Student: The target is the crAss001_48 related protein from Paraburkholderia phosphatilytica.

Target sequence: MMSDYQARVIEEFEELSDRLVKLQAFITSSPVHAALPDDERTRLAAQCAAMTTYAYVLLERIKAFGGLAA

Starting binder: DKKGKESEQDRLIEAIERFIEIIDSQIKNFEEQIHDFIKKPEKEGNISKKEAKREIEIFRALLRALKEQEADAYEYLFYLQKEKKEEEEEKQ

Co-folded model of the target and the binder:
Amino acid sequence: MMSDYQARVIEEFEELSDRLVKLQAFITSSPVHAALPDDERTRLAAQCAAMTTYAYVLLERIKAFGGLAA
Amino acid sequence: DKKGKESEQDRLIEAIERFIEIIDSQIKNFEEQIHDFIKKPEKEGNISKKEAKREIEIFRALLRALKEQEADAYEYLFYLQKEKKEEEEEKQ
Repeated sequence: MMSDYQARVIEEFEELSDRLVKLQAFITSSPVHAALPDDERTRLAAQCAAMTTYAYVLLERIKAFGGLAA
Repeated sequence: DKKGKESEQDRLIEAIERFIEIIDSQIKNFEEQIHDFIKKPEKEGNISKKEAKREIEIFRALLRALKEQEADAYEYLFYLQKEKKEEEEEKQ
């Protein structure tokens, strides 16, 4: 059984994951990224890790809402 | 509607699988960056020995967090897959 706001958390996790896919593709495949200064590439890697941690926290909330309460 | 609960669980499982793939790709990228910094600490620029060491420490901390997050995500994925399998066996 899932409340409206549990559904919003899952939706946010999915949306953030989609944004992560795009950022990761830019980091791994884009010649624009390859041409950036070293410090900007470091900041983008850190941004990617920060977004991943946010998604991870959303997943922890999902785990607390559904998997343990069932 | 019989698809409601299973559809949402299946969506969550698929989302977690994508998340794990993203983390695994990031882990490989960070391991490569750390390896490159260790081999070439004064590569290509005005980066001092101190600045290179600090960047390596930052990357190692991020890498450690990513590995822990991946392990936790795998544990939850395994739990959900096991629960789904048990529910399917009860319906047979």

Every structure here is computed rather than measured, as is every verdict on whether a mutation helps, harms or preserves binding.

The first step mutates the binder's Tyr79 to Met. The tyrosine has no stable contact with the target. What happens?

Tutor: The mutant performs on a par with the starting design in silico. Methionine finds no lasting partner either, and the start remains the incumbent, our best design so far.

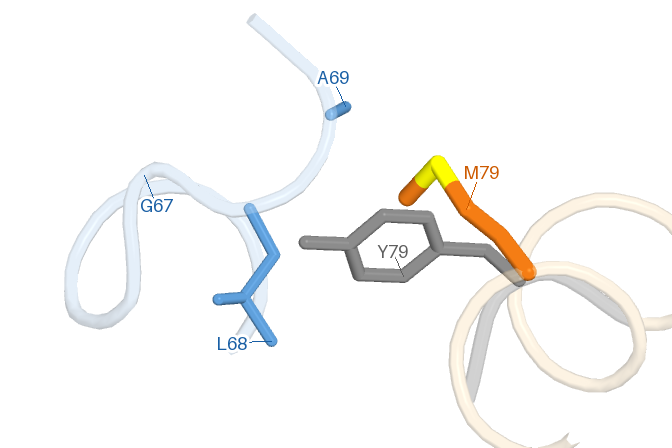
Tyr79 to Met near target Gly67, Leu68 and Ala69, with the old side chain in gray, the new in orange and target residues in blue. In every panel, a dashed line is a polar contact in that particular model; the discussion ignores those that don't recur across predictions.

Student: What about Ser25 to Asn? The serine rests against the target's Gln24.

Tutor: This is expected to enhance affinity, and it becomes the incumbent. Asparagine only grazes Gln24, but the backbone of binder Ile22 now hydrogen-bonds to that glutamine, so the benefit may be indirect.

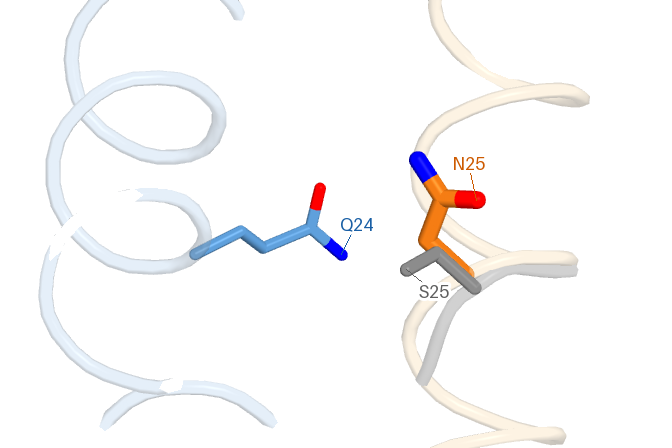
Ser25 to Asn beside target Gln24.

Student: And Lys5 to Gln, at a loop residue that brushes the target's Met1?

Tutor: Predicted affinity holds level, so the incumbent stays. Glutamine loses that faint contact, which probably contributes little.

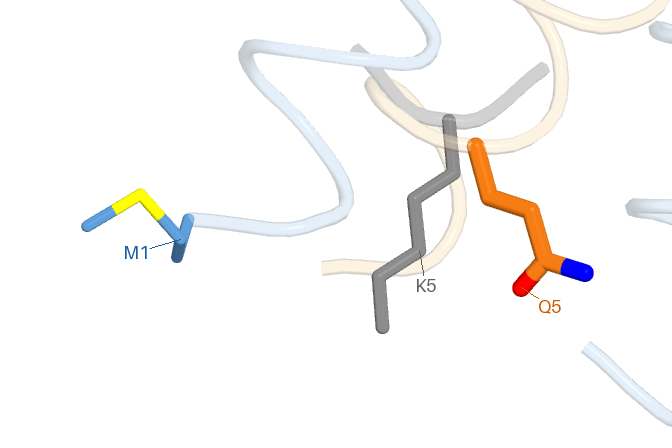
Lys5 to Gln near target Met1.

Student: Ala73, on the binder's second helix, just reaches the target's Leu59. How does Ala73 to Phe fare?

Tutor: It ties with the incumbent in silico and is not kept. The ring packs against target Phe13, Ala55, Tyr56 and Leu59, but binder Phe19 loses target Thr52, Tyr56 and Leu59. The two rings seem to compete for one surface.

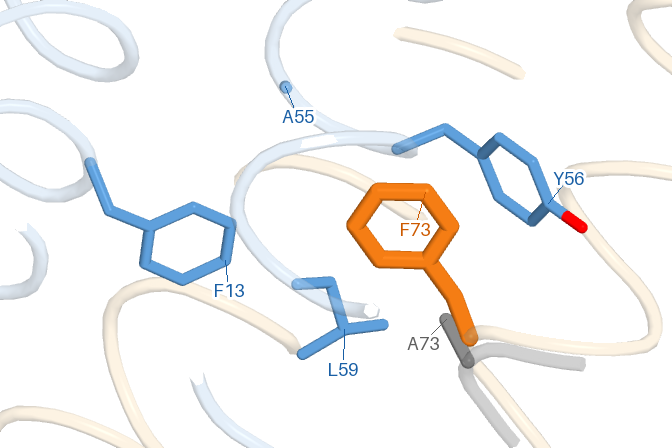
Ala73 to Phe among target Phe13, Ala55, Tyr56 and Leu59.

Student: Next come Ile16 to Gly, Ile22 to Val and Phe59 to Leu. On the target, Ile16 touches Leu59, Ile22 covers Ser17, Leu20, Val21 and Gln24, and Phe59 meets Thr42.

Tutor: Together they underperform in silico and are dropped. Glycine only skims target Phe13, valine retains just Leu20 and Val21, and leucine has no stable partner. Smaller side chains probably leave gaps, and glycine can loosen a helix, but no single mutation can be blamed.

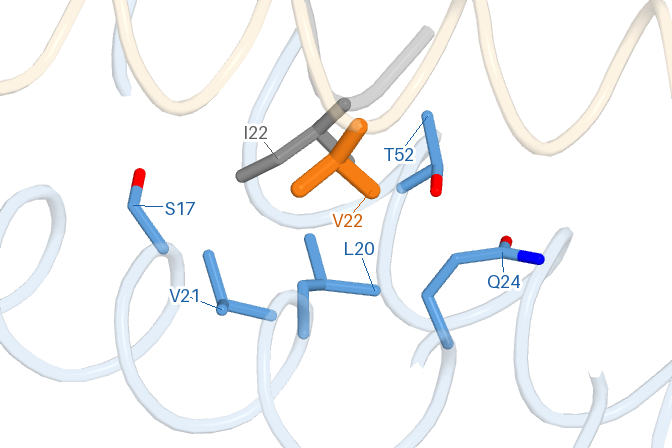
Ile22 to Val with target Ser17, Leu20, Val21, Gln24 and Thr52.

Student: What of Arg11 to Trp, Leu12 to Met and Ala73 to Glu? Arg11 forms a salt bridge with target Glu14, Leu12 lies against target Ile62, and Ala73 grazes target Leu59.

Tutor: Affinity is expected to stay much the same, and the incumbent stands. Tryptophan hydrogen-bonds to Glu14 and reaches target Ile10 and Ile62, while methionine adds target Lys63. Glutamate pairs with Lys63 but sits near the target's like-charged Glu60. Binder Ala15, Ile16 and Ile23 lose packing, so gains and losses may cancel.

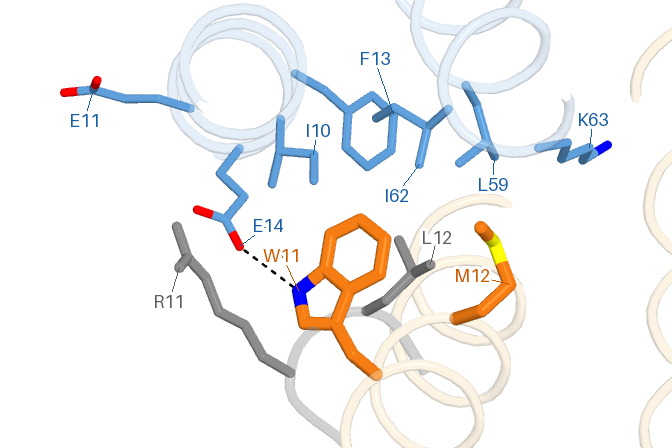
Arg11 to Trp and Leu12 to Met with target Ile10, Glu11, Phe13, Glu14, Leu59, Ile62 and Lys63.

Student: Now Glu44 to Gln, Leu66 to Arg and Tyr76 to Ser. Glu44 has no lasting contact, Leu66 meets target Thr52, and Tyr76 lies across target Leu59, Lys63 and Leu68.

Tutor: This set is expected to reduce affinity and is discarded. Gln44 stays unengaged and arginine still meets Thr52, but serine only brushes Lys63. Binder Phe19 and Ile23 also lose Thr52. Removing the ring or putting a charge at position 66 could each be responsible.

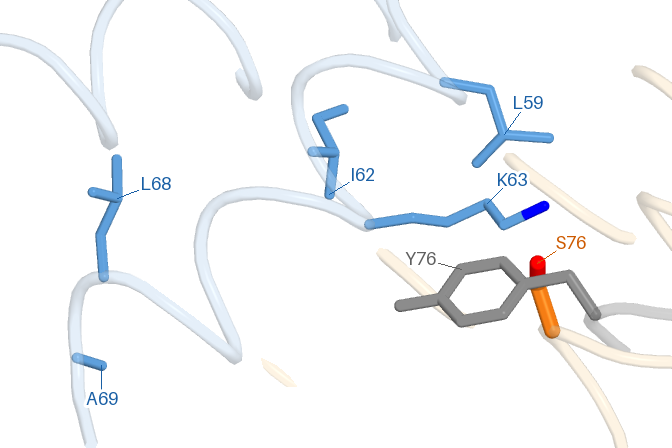
Tyr76 to Ser with target Leu59, Ile62, Lys63, Leu68 and Ala69.

Student: How about Gln26 to Ile, Phe30 to Trp and Tyr76 to His? On the target, Gln26 touches Gln24 and Cys48 and hydrogen-bonds to Thr52, Phe30 covers Ala45 and Ala49, and Tyr76 spans Leu59, Lys63 and Leu68.

Tutor: The combination underperforms by a wide margin in silico, so the incumbent holds. Isoleucine cannot make the Thr52 bond, tryptophan adds Cys48, and histidine keeps only Lys63. Binder Ile22 also loses its backbone bond to Gln24. The polar and hydrophobic losses may add up.

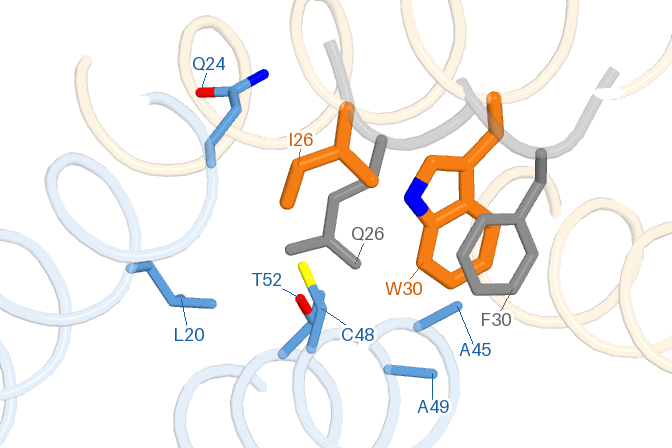
Gln26 to Ile and Phe30 to Trp with target Leu20, Gln24, Ala45, Cys48, Ala49 and Thr52.

Student: Asp72 hydrogen-bonds to the target's Tyr56 and sits close to its Glu60. What does Asp72 to Phe do?

Tutor: It outperforms the incumbent in silico and replaces it. The ring lies against target Tyr56, Leu59, Glu60 and Lys63, and binder Gln26 gains a hydrogen bond to the backbone of target Ala49. Relieving charge repulsion and covering nonpolar surface probably outweigh the lost Tyr56 bond.

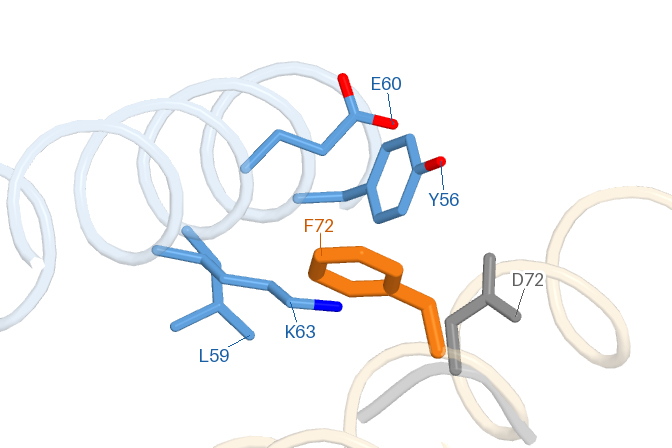
Asp72 to Phe with target Tyr56, Leu59, Glu60 and Lys63.

Student: And Gln69 to Glu? The glutamine hydrogen-bonds to target Thr53 and rests on Tyr56.

Tutor: No real change in affinity is expected, and the glutamine stays. Glutamate makes the same contacts, presumably because it has a similar shape and can also accept a hydrogen bond.

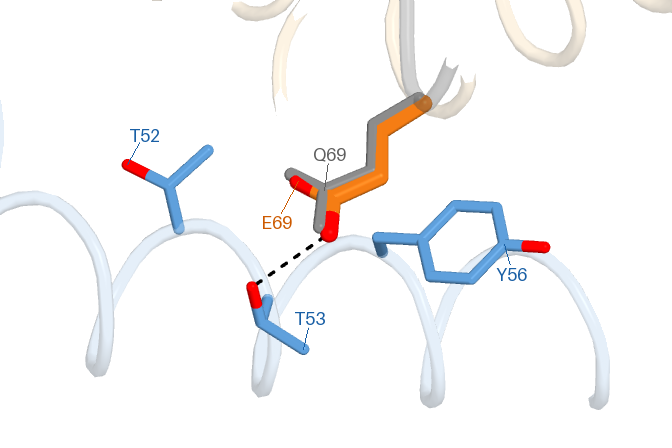
Gln69 to Glu with target Thr52, Thr53 and Tyr56.

Student: What follows from Ile16 to Glu, where the isoleucine leans on target Leu59?

Tutor: It is expected to reduce affinity sharply and is rejected. No reliable bound arrangement emerges, so new contacts cannot be described. Burying a charge against a hydrophobic patch is the likely cost.

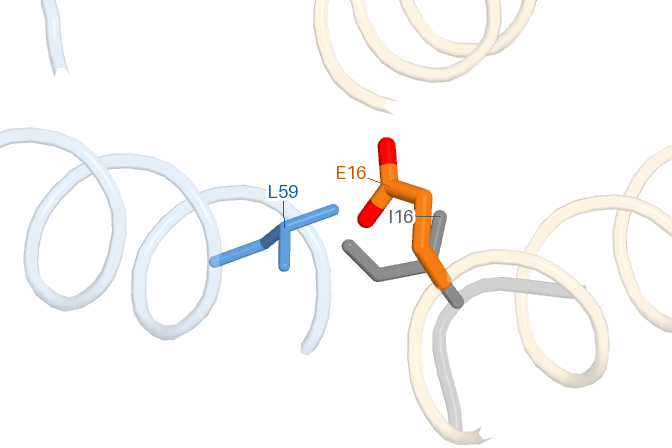
Ile16 to Glu with target Leu59.

Student: Next are Glu14 to Arg, Asn29 to Met and Leu62 to Tyr. The binder's Glu14 has no stable contact, Asn29 grazes target Ile27, and Leu62 sits on target Ala46 and Ala49.

Tutor: Together they are expected to enhance affinity, giving a new incumbent. Arginine remains unengaged, methionine spreads over target Gln24, Ile27 and Thr28, and tyrosine covers the same alanines. Binder Gln26 now hydrogen-bonds to Gln24 instead of the Ala49 backbone. Broader packing plausibly helps, though the credit belongs to the set.

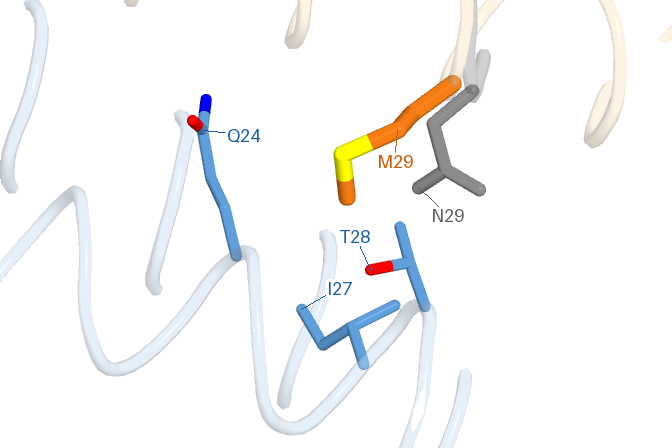
Asn29 to Met with target Gln24, Ile27 and Thr28.

Student: Then Ile23 to Leu, Arg60 to Lys and Tyr76 to Phe? Ile23 skims target Thr52, Arg60 has no lasting partner, and Tyr76 contacts target Leu59, Lys63 and Leu68.

Tutor: Although conservative, these mutations underperform in silico and are not adopted. Leucine and lysine behave like their predecessors, while phenylalanine trades Leu68 for target Ile62. Binder Met29 loses target Gln24 and Thr28. That may matter, but the contacts offer no clear cause.

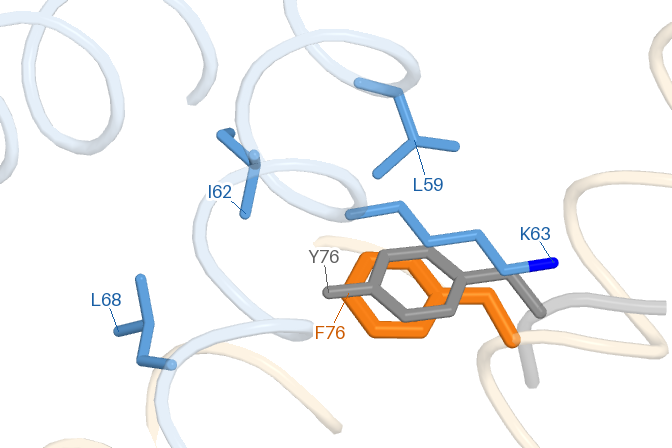
Tyr76 to Phe with target Leu59, Ile62, Lys63 and Leu68.

Student: What about Tyr62 to Asn, at the ring covering target Ala46 and Ala49?

Tutor: Reduced affinity is expected, so tyrosine stays. Asparagine holds neither alanine, and binder Phe30 loses target Ala45. This patch seems to need a larger, more hydrophobic partner, such as tyrosine or the earlier leucine.

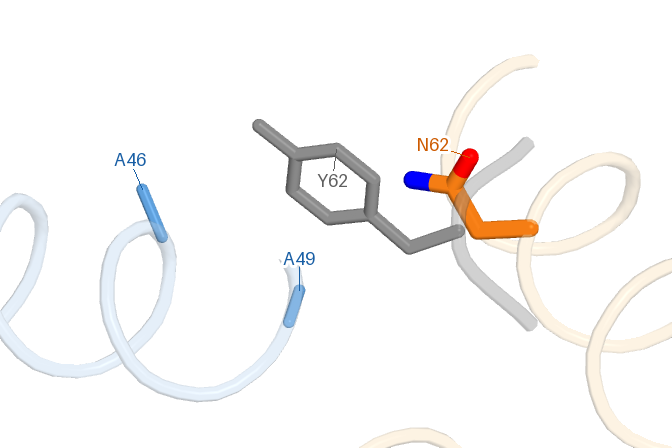
Tyr62 to Asn with target Ala46 and Ala49.

Student: Now Ile23 to Arg, Gln69 to Lys and Glu83 to Lys. On the target, Ile23 brushes Thr52, Gln69 bonds to Thr53 and touches Tyr56, and Glu83 grazes Leu68.

Tutor: This design underperforms heavily in silico and is set aside. Arginine hydrogen-bonds to Tyr56, Lys69 trades the Thr53 bond for a salt bridge with target Glu60, and Lys83 still grazes Leu68. Binder Phe19 loses target Leu59. Perhaps the new polar pairs cannot repay the cost of charge beside the hydrophobic center.

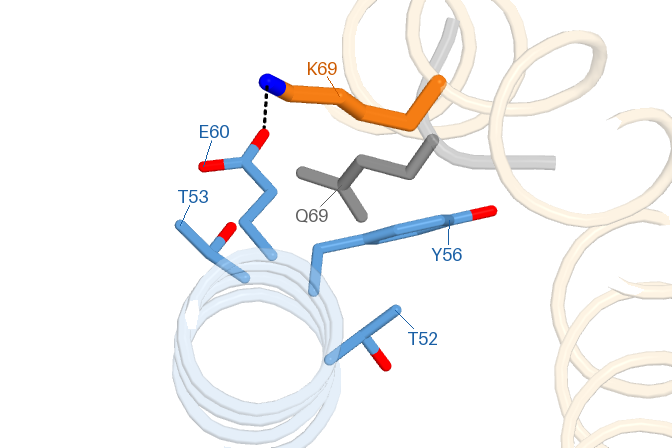
Gln69 to Lys with target Thr52, Thr53, Tyr56 and Glu60.

Student: And Gln26 to Glu? The glutamine now hydrogen-bonds to target Gln24 and touches Cys48.

Tutor: It matches the incumbent in silico without displacing it. Glutamate keeps Cys48 and bonds instead to target Thr52 and the Ala49 backbone, while binder Met29 and Phe59 lose some packing. Either polar side chain appears workable.

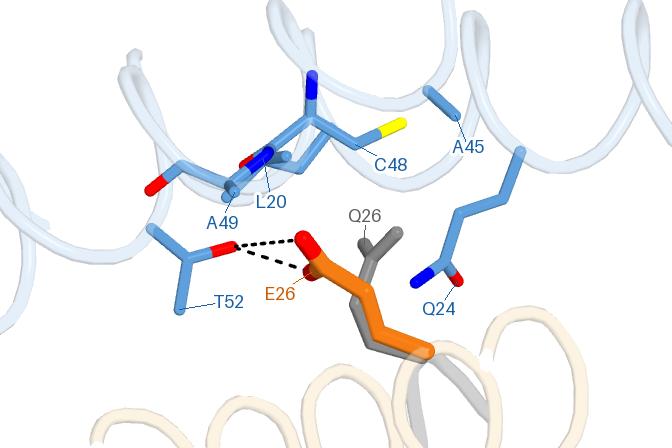
Gln26 to Glu with target Leu20, Gln24, Ala45, Cys48, Ala49 and Thr52.

Student: Which design is best overall?

Tutor: The one carrying Ser25 to Asn, Asp72 to Phe, Glu14 to Arg, Asn29 to Met and Leu62 to Tyr. It far outperforms the start in silico, with a confidently predicted interface.

Final binder: DKKGKESEQDRLIRAIERFIEIIDNQIKMFEEQIHDFIKKPEKEGNISKKEAKREIEIFRAYLRALKEQEAFAYEYLFYLQKEKKEEEEEKQ

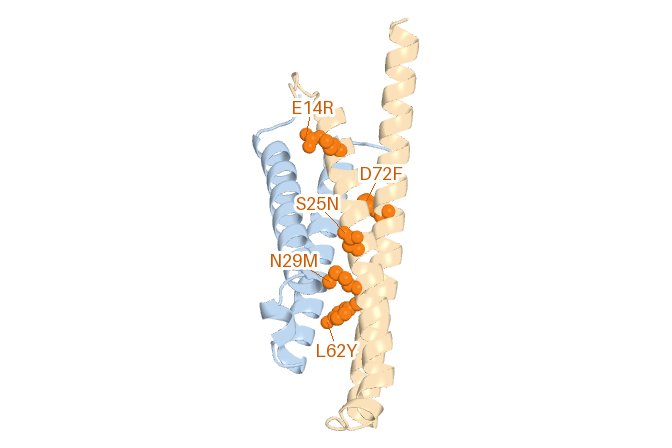
The final complex, with the target pale blue, the binder pale orange and side chains that differ from the start as orange spheres.

Student: So what does this target want from a binder?

Tutor: The predictions favor hydrophobic coverage from both binder helices. Ile16 and Phe19 meet the patch around target Leu59, with Phe19 also reaching Phe13 and Tyr56. Phe72 and Tyr76 extend that coverage to target Lys63. Ile22 sits on target Leu20 and Val21, Met29 reaches Ile27, and Phe30, Phe59 and Tyr62 cover the face bearing Ala45, Ala46 and Ala49.

Polar partners suit particular spots: glutamine or glutamate at binder positions 26 and 69, Asn25 beside target Gln24, and Arg11 and Arg18 opposite target Glu14 and Asp18.

The predictions argue against a charge at binder position 16, aspartate at 72 and a small polar residue at 62. Replacing Ile23 or Tyr76 also looks risky, though the evidence comes only from combined mutations. Extra bulk at position 73 brings no predicted gain, apparently because Phe19 already covers that surface.